# Redesigning a minibinder against a HEPN domain-containing protein

The target is a HEPN domain-containing protein from Pseudomonadota.

Target sequence: MSPDRYLDKARRALASARLLLEDGDTEGACNRAYYAMFDAAHAALLAGVPDFNTGSTKTHRGLIAALGRYLIVPGHLPDTLGRALNQVERVRLLADYTGEGIDACKARWAIQQAAEFLSQIEASISIDR

Starting binder: NDPNEVLSPRFKRNLRGHVGILVEEGPDSADALEAYFKENGVTFTIAEMQEAKKIIEELLAAQ

Co-folded model of the target and the binder:
């Protein structure tokens, strides 16, 4: 799958997150915000790492490991993106775990993190092109 | 790979930032960190892995 296909998926997931929040589905909004970031991170890896294999990045643990090793450690992306990905994953897991849901403020925060994450990755890919 | 390889200060700083993120995910020892990278298909040179292990031990000792 190309970097552009992953960016399209990320944009659609982010749009879905916003609609879900408007509908009051704060758990769904957090879920979609995280997967927007997940797909954007894959776009960055595929664009920036020759012959990158997504086999190990189907999980959060594998994705954060690869993002760090191949983009953050070499200095192509700031470590704040790795931290944001972890933070939104934790919010997603908390929303799934508690059964009480997550408040709209935290869901809106997650969407903002996903939007900023996607924006920074799009800028990074555009510069490298 | 050369265990005496010289790592740049920038590489070390960025690696420290990344290891700091990973400590929140579960690795709680140098051996656990190495296993984590291996399990997730991430490779470092010998010198790079030695530096990552040094960093996690420093971060854990500061807790």
């Amino acid at each position: 799958m190309s970097p552009d296909r992953y960016l399209d998926k990320a944009r659609r997931a982010l749009a879905s997150a916003r609609l879900l929040l408007e509908d009051g589905d704060t758990e769904g909004a957090c879920n979609r915000a995280y997967y927007a970031m997940f797909d954007a991170a894959h776009a960055a890896l595929l664009a920036g790492v020759p012959d990158f294999n997504t086999g190990s990045t189907k999980t959060h643990r594998g994705l954060i490991a690869a993002l760090g090793r191949y983009l953050i450690v070499p200095g192509h992306l700031p470590d704040t993106l790795g931290r944001a990905l972890n933070q939104v994953e934790r919010v997603r897991l908390l929303a799934d775990y508690t059964g009480e849901g997550i408040d709209a403020c935290k869901a809106r925060w997650a969407i903002q993190q996903a939007a900023e994450f996607l924006s920074q990755i799009e800028a990074s890919i555009s510069i490298d092109r | 790979n050369d265990p005496n390889e010289v790592l740049s200060p920038r590489f070390k700083r960025n690696l420290r930032g990344h290891v700091g993120i990973l400590v929140e995910e579960g690795p709680d020892s140098a051996d656990a960190l190495e296993a984590y990278f291996k399990e997730n298909g991430v490779t470092f040179t010998i010198a790079e892995m030695q530096e990552a292990k040094k960093i996690i031990e420093e971060l854990l000792a500061a807790q």

Every structure here, and every gain, loss or tie, is estimated by computation rather than measured.

## Variant 1: F11P/N14Q

In the binder's first helix, F11 and N14 both rest against target V73, and N14 also hydrogen-bonds to its backbone. With F11P/N14Q, the design ranks far worse than the start. No reliable binding position emerges. Proline probably disturbs the helix, and the longer glutamine may misplace the hydrogen-bonding amide; either could be responsible.

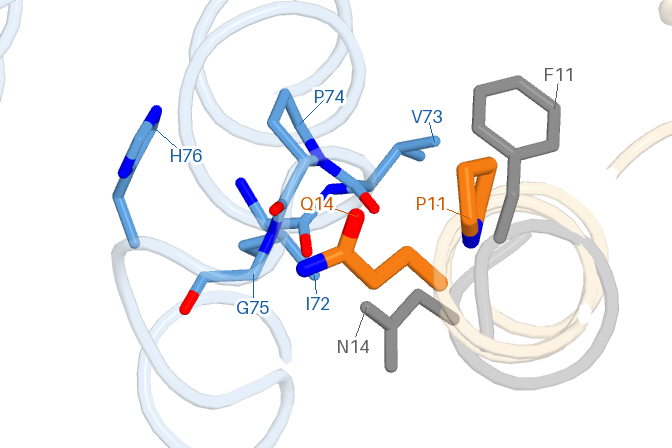
F11P/N14Q overlaid on the earlier pose near target I72, V73 and P74, with old side chains gray, new ones orange and target residues blue. The close-ups each come from a single predicted structure, whose polar contacts are dashed; the discussion ignores those that don't recur across predictions.

## Variant 2: F11K/E24N/F44T

In the starting binder, F11 contacts target V73, E24 forms a salt bridge with target R90, and F44 lies against target R69. Changing all three puts the variant far behind in the prediction, with its placement uncertain. Giving up two aromatic rings and a charge pair plausibly removes support from several parts of the interface at once.

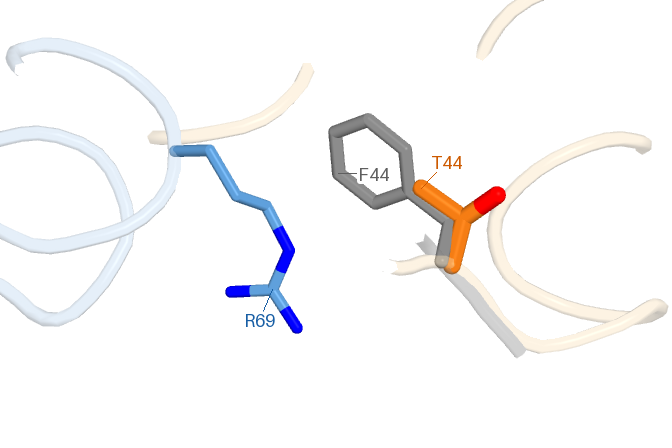
F44T beside target R69, with the variant superimposed on the earlier pose.

## Variant 3: L15M/N40M

Methionine replaces both binder L15, which touches target V73, and binder N40, which sits against target G62 and hydrogen-bonds to its backbone. This variant ranks worse.

M15 still reaches target V73, while M40 spreads over target R61, G62 and A65 without the hydrogen bond. Binder H18 picks up target I64, and binder E39 pairs with target R61, but binder E48 loses its salt bridge to target R69. The added packing may not repay the lost polar interactions.

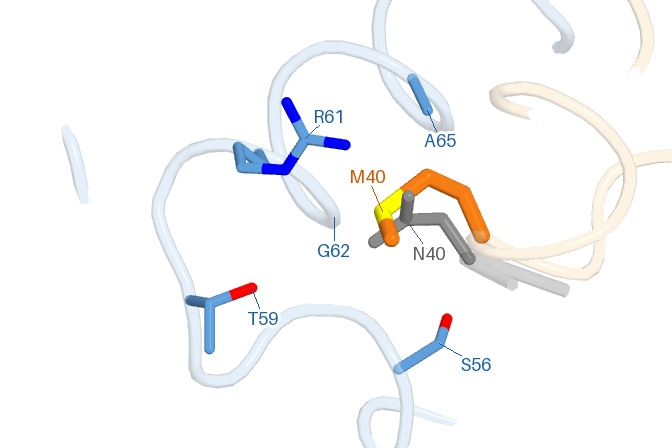
N40M among target S56, T59, R61, G62 and A65.

## Variant 4: H18F/I21L/I55S

On the binder's first helix, H18 meets target G68 and V73, and I21 meets target D79, G82 and R83. I55, in its third helix, makes no lasting target contact. The triple change comes out ahead in the prediction and becomes the current lead.

F18 keeps the histidine's partners and adds target A65. L21 stays against target D79 and G82, binder E24 gains a salt bridge to target R83, and S55 remains off the interface. A nonpolar ring seems well suited to a patch of alanine, glycine and valine, although its contribution is not isolated here.

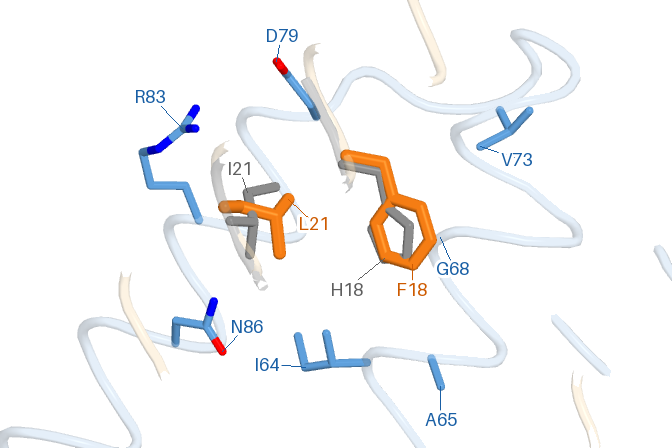
H18F/I21L with target A65, G68, V73, D79 and R83.

## Variant 5: G17N/L22T/E24A

In the current lead, G17 only grazes target D79 and R83, L22 brushes target I64, and E24 pairs with target R83. G17N/L22T/E24A ranks far worse.

The binder shifts, none of the new residues holds a target contact, and binder Y36 loses both its packing and its hydrogen bond with target A65. Removing the salt bridge, or adding bulk where glycine allows a close approach, could explain the displacement.

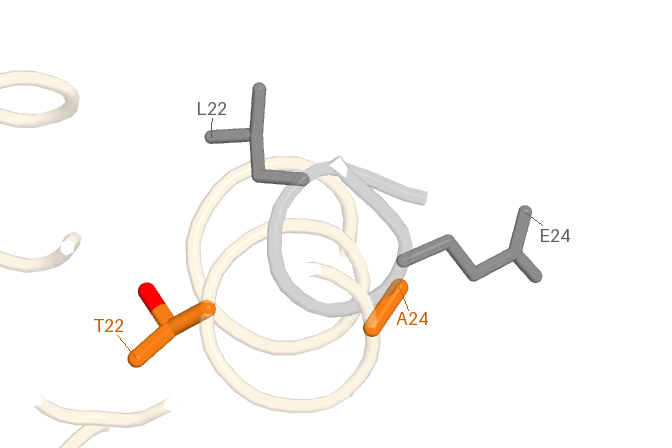
L22T/E24A with the old binder overlaid on the new pose, where no target residue is near enough to draw.

## Variant 6: F11Q/F18G/E25I

Binder F11 and F18 share target V73, and F18 also covers target A65 and G68. Binder E25 touches target N86 and pairs with target R90, while lying near the like-charged target E89. The prediction puts this variant far behind and cannot place it reliably. Removing both rings probably strips much of the nonpolar cover from target V73, and glycine may also loosen the helix.

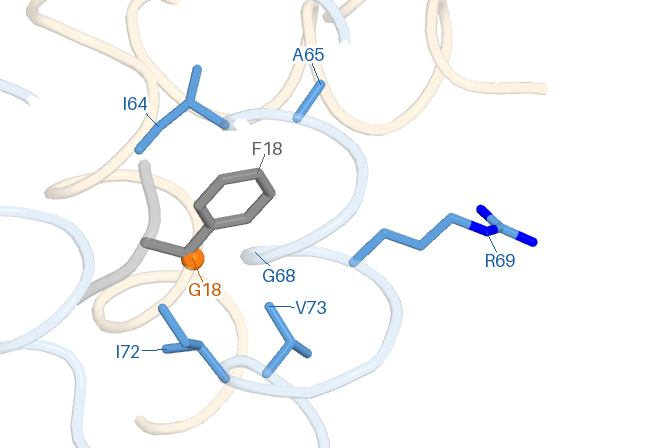
F18G facing target A65, G68, V73 and their neighbors.

## Variant 7: L15F/Y36M/F44E

Y36, on the binder's second helix, lies against target R61 and A65 and hydrogen-bonds to the backbone of each. Binder L15 contacts target V73, and binder F44 contacts target R69. Replacing the three yields a far worse rank and no dependable pose. Methionine cannot reproduce the tyrosine's hydrogen bonds, which is one likely cost. Glutamate might look a natural partner for target R69, but it does not rescue this combination.

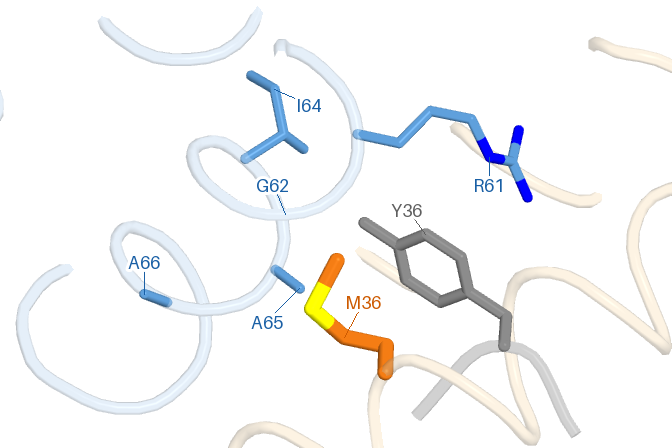
Y36M overlaid on the earlier pose, near target R61, G62 and A65.

## Variant 8: F18Y/E25M

This variant adds a hydroxyl to binder F18, which covers target A65, G68 and V73, and removes the charge of binder E25, beside target N86, E89 and R90. It ranks about level with the current lead and is not carried forward.

Y18 keeps the ring's contacts, adds target R69 and hydrogen-bonds to the backbone of target A65. M25 lies against target R61, I64 and N86, while binder L15 loses target V73. Both changes appear to be accommodated, though a gain from one could mask a loss from the other.

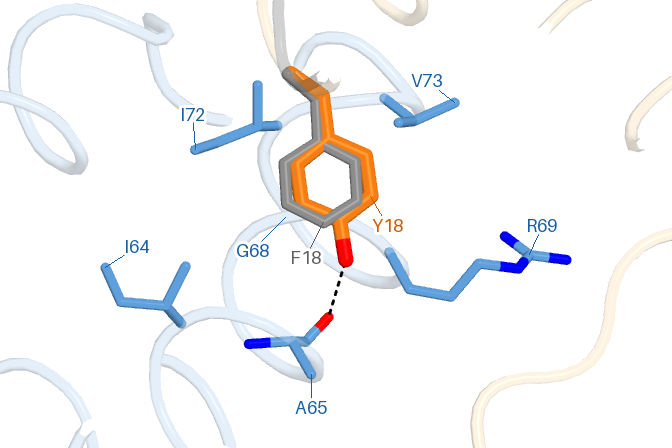
F18Y with target A65, G68, R69 and V73.

## Variant 9: F18L/E25Q/F44Y

Here the changes fall on binder F18, over target A65, G68 and V73; binder E25, paired with target R90; and binder F44, against target R69. The variant comes out far behind in the prediction, and its docking is too uncertain to read contacts from. Leucine may be a poor substitute for a flat ring over target G68, but the other changes could matter as much.

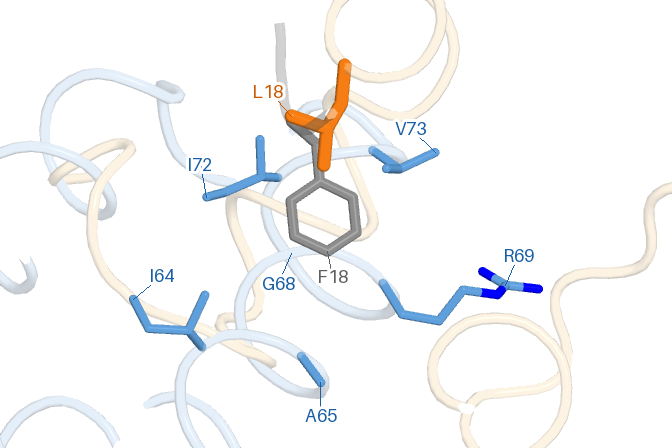
F18L superimposed on the earlier pose, facing target A65, G68 and V73.

## Variant 10: N14L/V42E/F44Y

Binder N14 hydrogen-bonds to the backbone of target V73. In the loop after the binder's second helix, V42 touches target A65 and R69, and F44 shares that arginine. N14L/V42E/F44Y ranks far worse, with no well-defined complex. Leucine cannot make the side-chain hydrogen bond, and glutamate puts a charge where valine offers a nonpolar surface, so both are plausible liabilities.

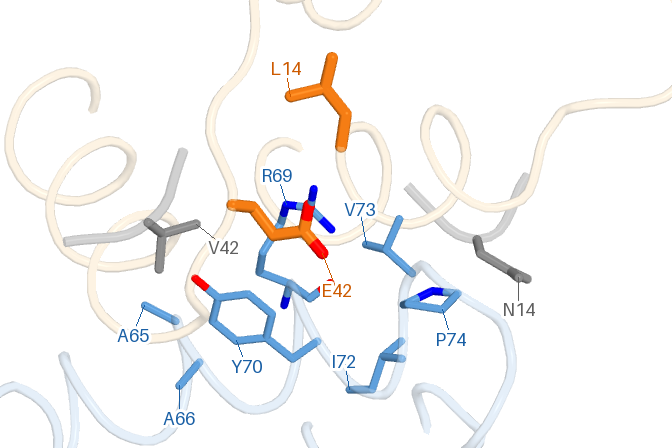
N14L/V42E overlaid on the earlier pose, with target A65, R69, Y70 and V73.

## Variant 11: Y36F/V42L/F44L

In the current lead, Y36 hydrogen-bonds to the target backbone at R61 and A65, V42 contacts target A65 and R69, and F44 leans on target R69. The variant falls far behind in the prediction.

F36 keeps the packing but not the hydrogen bonds, L42 retains only target R69, and L44 has no persistent contact. Binder L15 and N40 lose their packing against target V73 and G62, respectively. New hydrogen bonds from binder L21's backbone and binder E24 to target N86 apparently cannot offset these scattered losses.

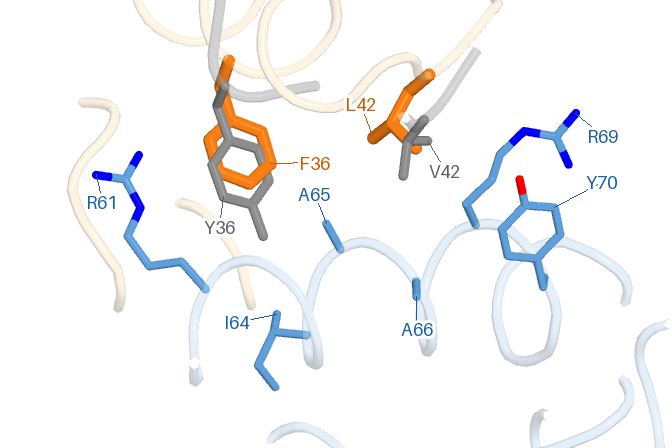
Y36F/V42L beside target R61, A65, R69 and Y70.

## Variant 12: L22R/F44L

Binder L22 makes glancing contact with target I64, and binder F44 rests on target R69. Changing them to arginine and leucine leaves the design ranked far worse. R22 sits close to target R61, while L44 scarcely reaches target R69. Repulsion between positive charges and loss of the ring's broad contact are both reasonable explanations.

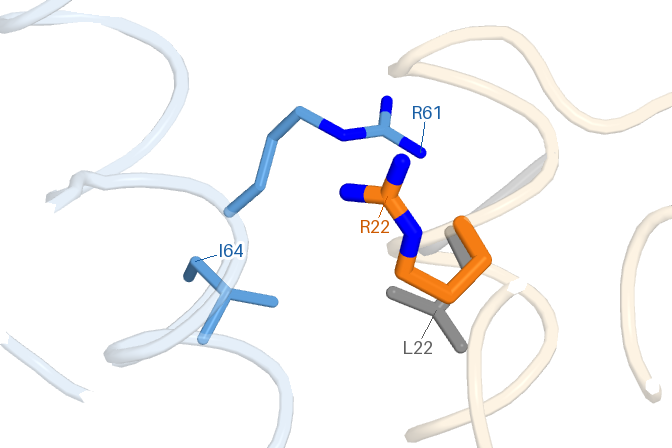
L22R near target R61 and I64.

## Variant 13: R10H/L15F/Y36R

Binder R10 skims target G75, binder L15 touches target V73, and binder Y36 packs and hydrogen-bonds at target R61 and A65. This combination comes out far behind in the prediction, without a trustworthy placement. Arginine at position 36 would bring another positive charge toward target R61. L15F, shared with variant 7, may also crowd the side chains around target V73.

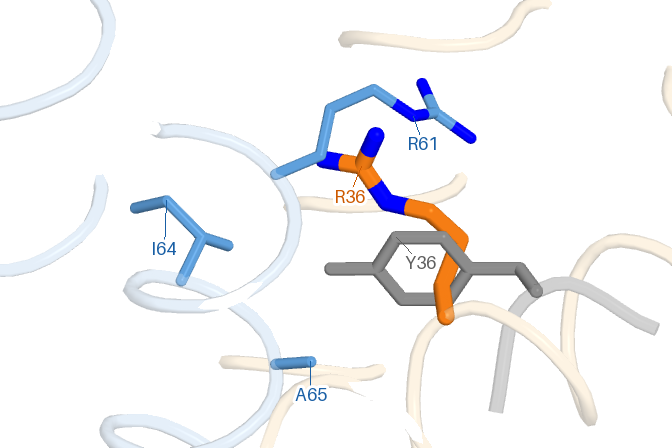
Y36R superimposed on the earlier pose, beside target R61, I64 and A65.

## Variant 14: G17E/F18H/G41F

Binder G17 lightly contacts target D79 and R83, binder G41 just reaches target Y70, and binder F18 covers target A65, G68 and V73. With both glycines replaced and the original histidine restored, the design ranks far worse and its position is unresolved.

Histidine is compatible with the starting interface, which suggests that the glycine replacements contribute. Glutamate could repel target D79, and phenylalanine could strain a loop that relies on glycine's flexibility.

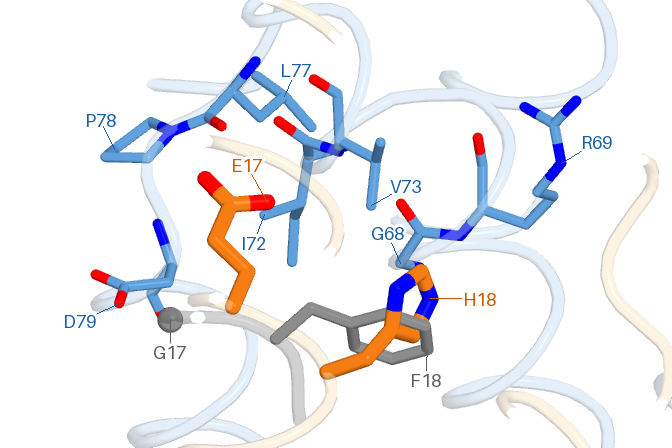
G17E/F18H overlaid on the earlier pose, near target G68, V73 and D79.

## Variant 15: E25M/P27I

Binder E25 contacts target N86, with the attracting target R90 and repelling target E89 both nearby. P27, in the binder loop that follows, has no regular target contact. E25M/P27I ranks better and becomes the current lead.

M25 settles against target I64 and N86, and I27 grazes target R61. Binder L21 gains packing against target I64, as does binder E24 against target R83. Nonpolar contact may suit this site better than an acid among mixed charges. Still, E25M only ties when combined with F18Y in variant 8, so methionine alone cannot take the credit.

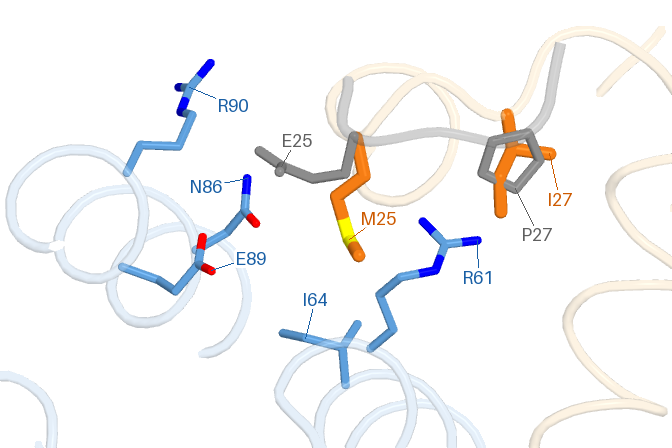
E25M/P27I with target R61, I64, N86, E89 and R90.

## Variant 16: L21K/Y36F

Binder L21 now contacts target I64, G82, R83 and N86, and binder Y36 still hydrogen-bonds to the target backbone at R61 and A65. The prediction places L21K/Y36F behind the current lead.

K21 forms a salt bridge with target D79, but lies against the positive target R83 and gives up target I64 and N86. F36 packs without hydrogen-bonding. Binder T43 gains a backbone hydrogen bond to target Y70, while binder E24 loses its packing on target R83. Repulsion, reduced packing and the missing hydroxyl probably outweigh the new interactions.

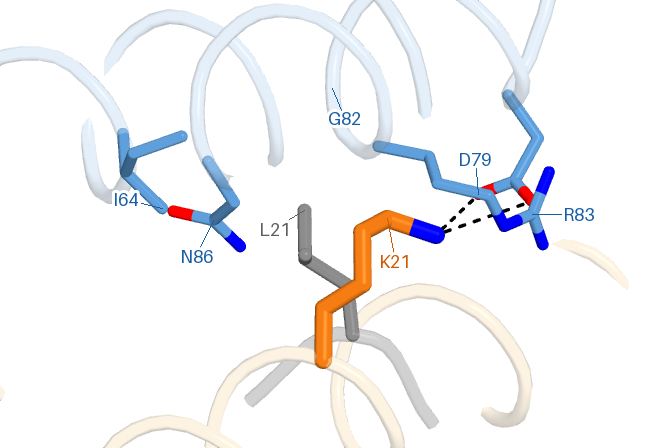
L21K among target I64, D79, G82, R83 and N86.

## Variant 17: G17A/V42I

Each change adds one carbon: at binder G17, just within reach of target D79 and R83, and at binder V42, against target A65 and R69. The result is roughly a tie in the prediction, so the current lead stays.

A17 rests on target D79, and I42 keeps the valine's partners while adding target Y70. Binder N40, however, loses its hydrogen bond to the backbone of target G62, which may cancel any benefit of the extra packing.

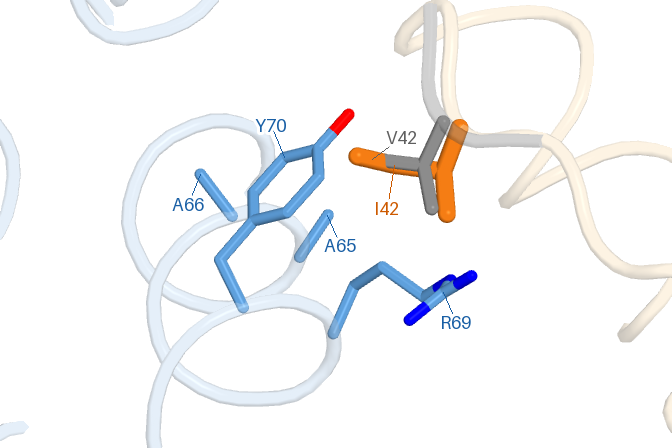
V42I beside target A65, A66, R69 and Y70.

## The best design and what the target favors

The best design is variant 15, which carries H18F/I21L/E25M/P27I/I55S. It ranks far better than the start, and its interface is predicted with confidence.

Final binder: NDPNEVLSPRFKRNLRGFVGLLVEMGIDSADALEAYFKENGVTFTIAEMQEAKKSIEELLAAQ

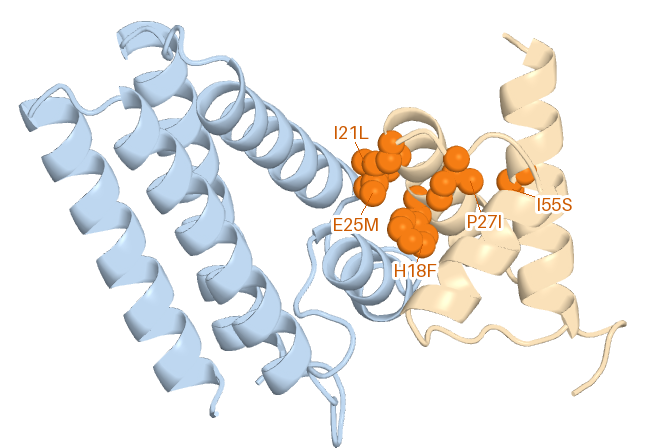
The final complex, with the target pale blue, the binder pale orange and the side chains changed from the start shown as orange spheres.

The predictions favor a largely nonpolar face on the binder's first helix. F11, L15 and F18 gather around target V73, while L21 and M25 reach target I64 and N86. Position 18 seems to want a flat, hydrophobic ring over target G68, with tyrosine also accommodated. I27 and S55 arrive alongside other changes, so their own value is unknown.

They also favor polar groups that reach the target's backbone: binder N14 to target V73, binder Y36 to target R61 and A65, and binder N40 to target G62. Binder E24 supplies an acid for target R83. Target R69 is held by the binder's loop, through a β-branched side chain at 42, the backbone of T43 and the ring of F44. Every variant that replaces F11, N14, E24, Y36 or F44 ranks worse, although always in company with other changes.

The predictions argue against removing those rings and hydrogen bonds, putting proline or new glycines in the first helix, and placing positive charges near target R61 or R83. They favor keeping binder position 17 small, and adding nonpolar contact where the hydrogen bonds to the target's backbone stay intact.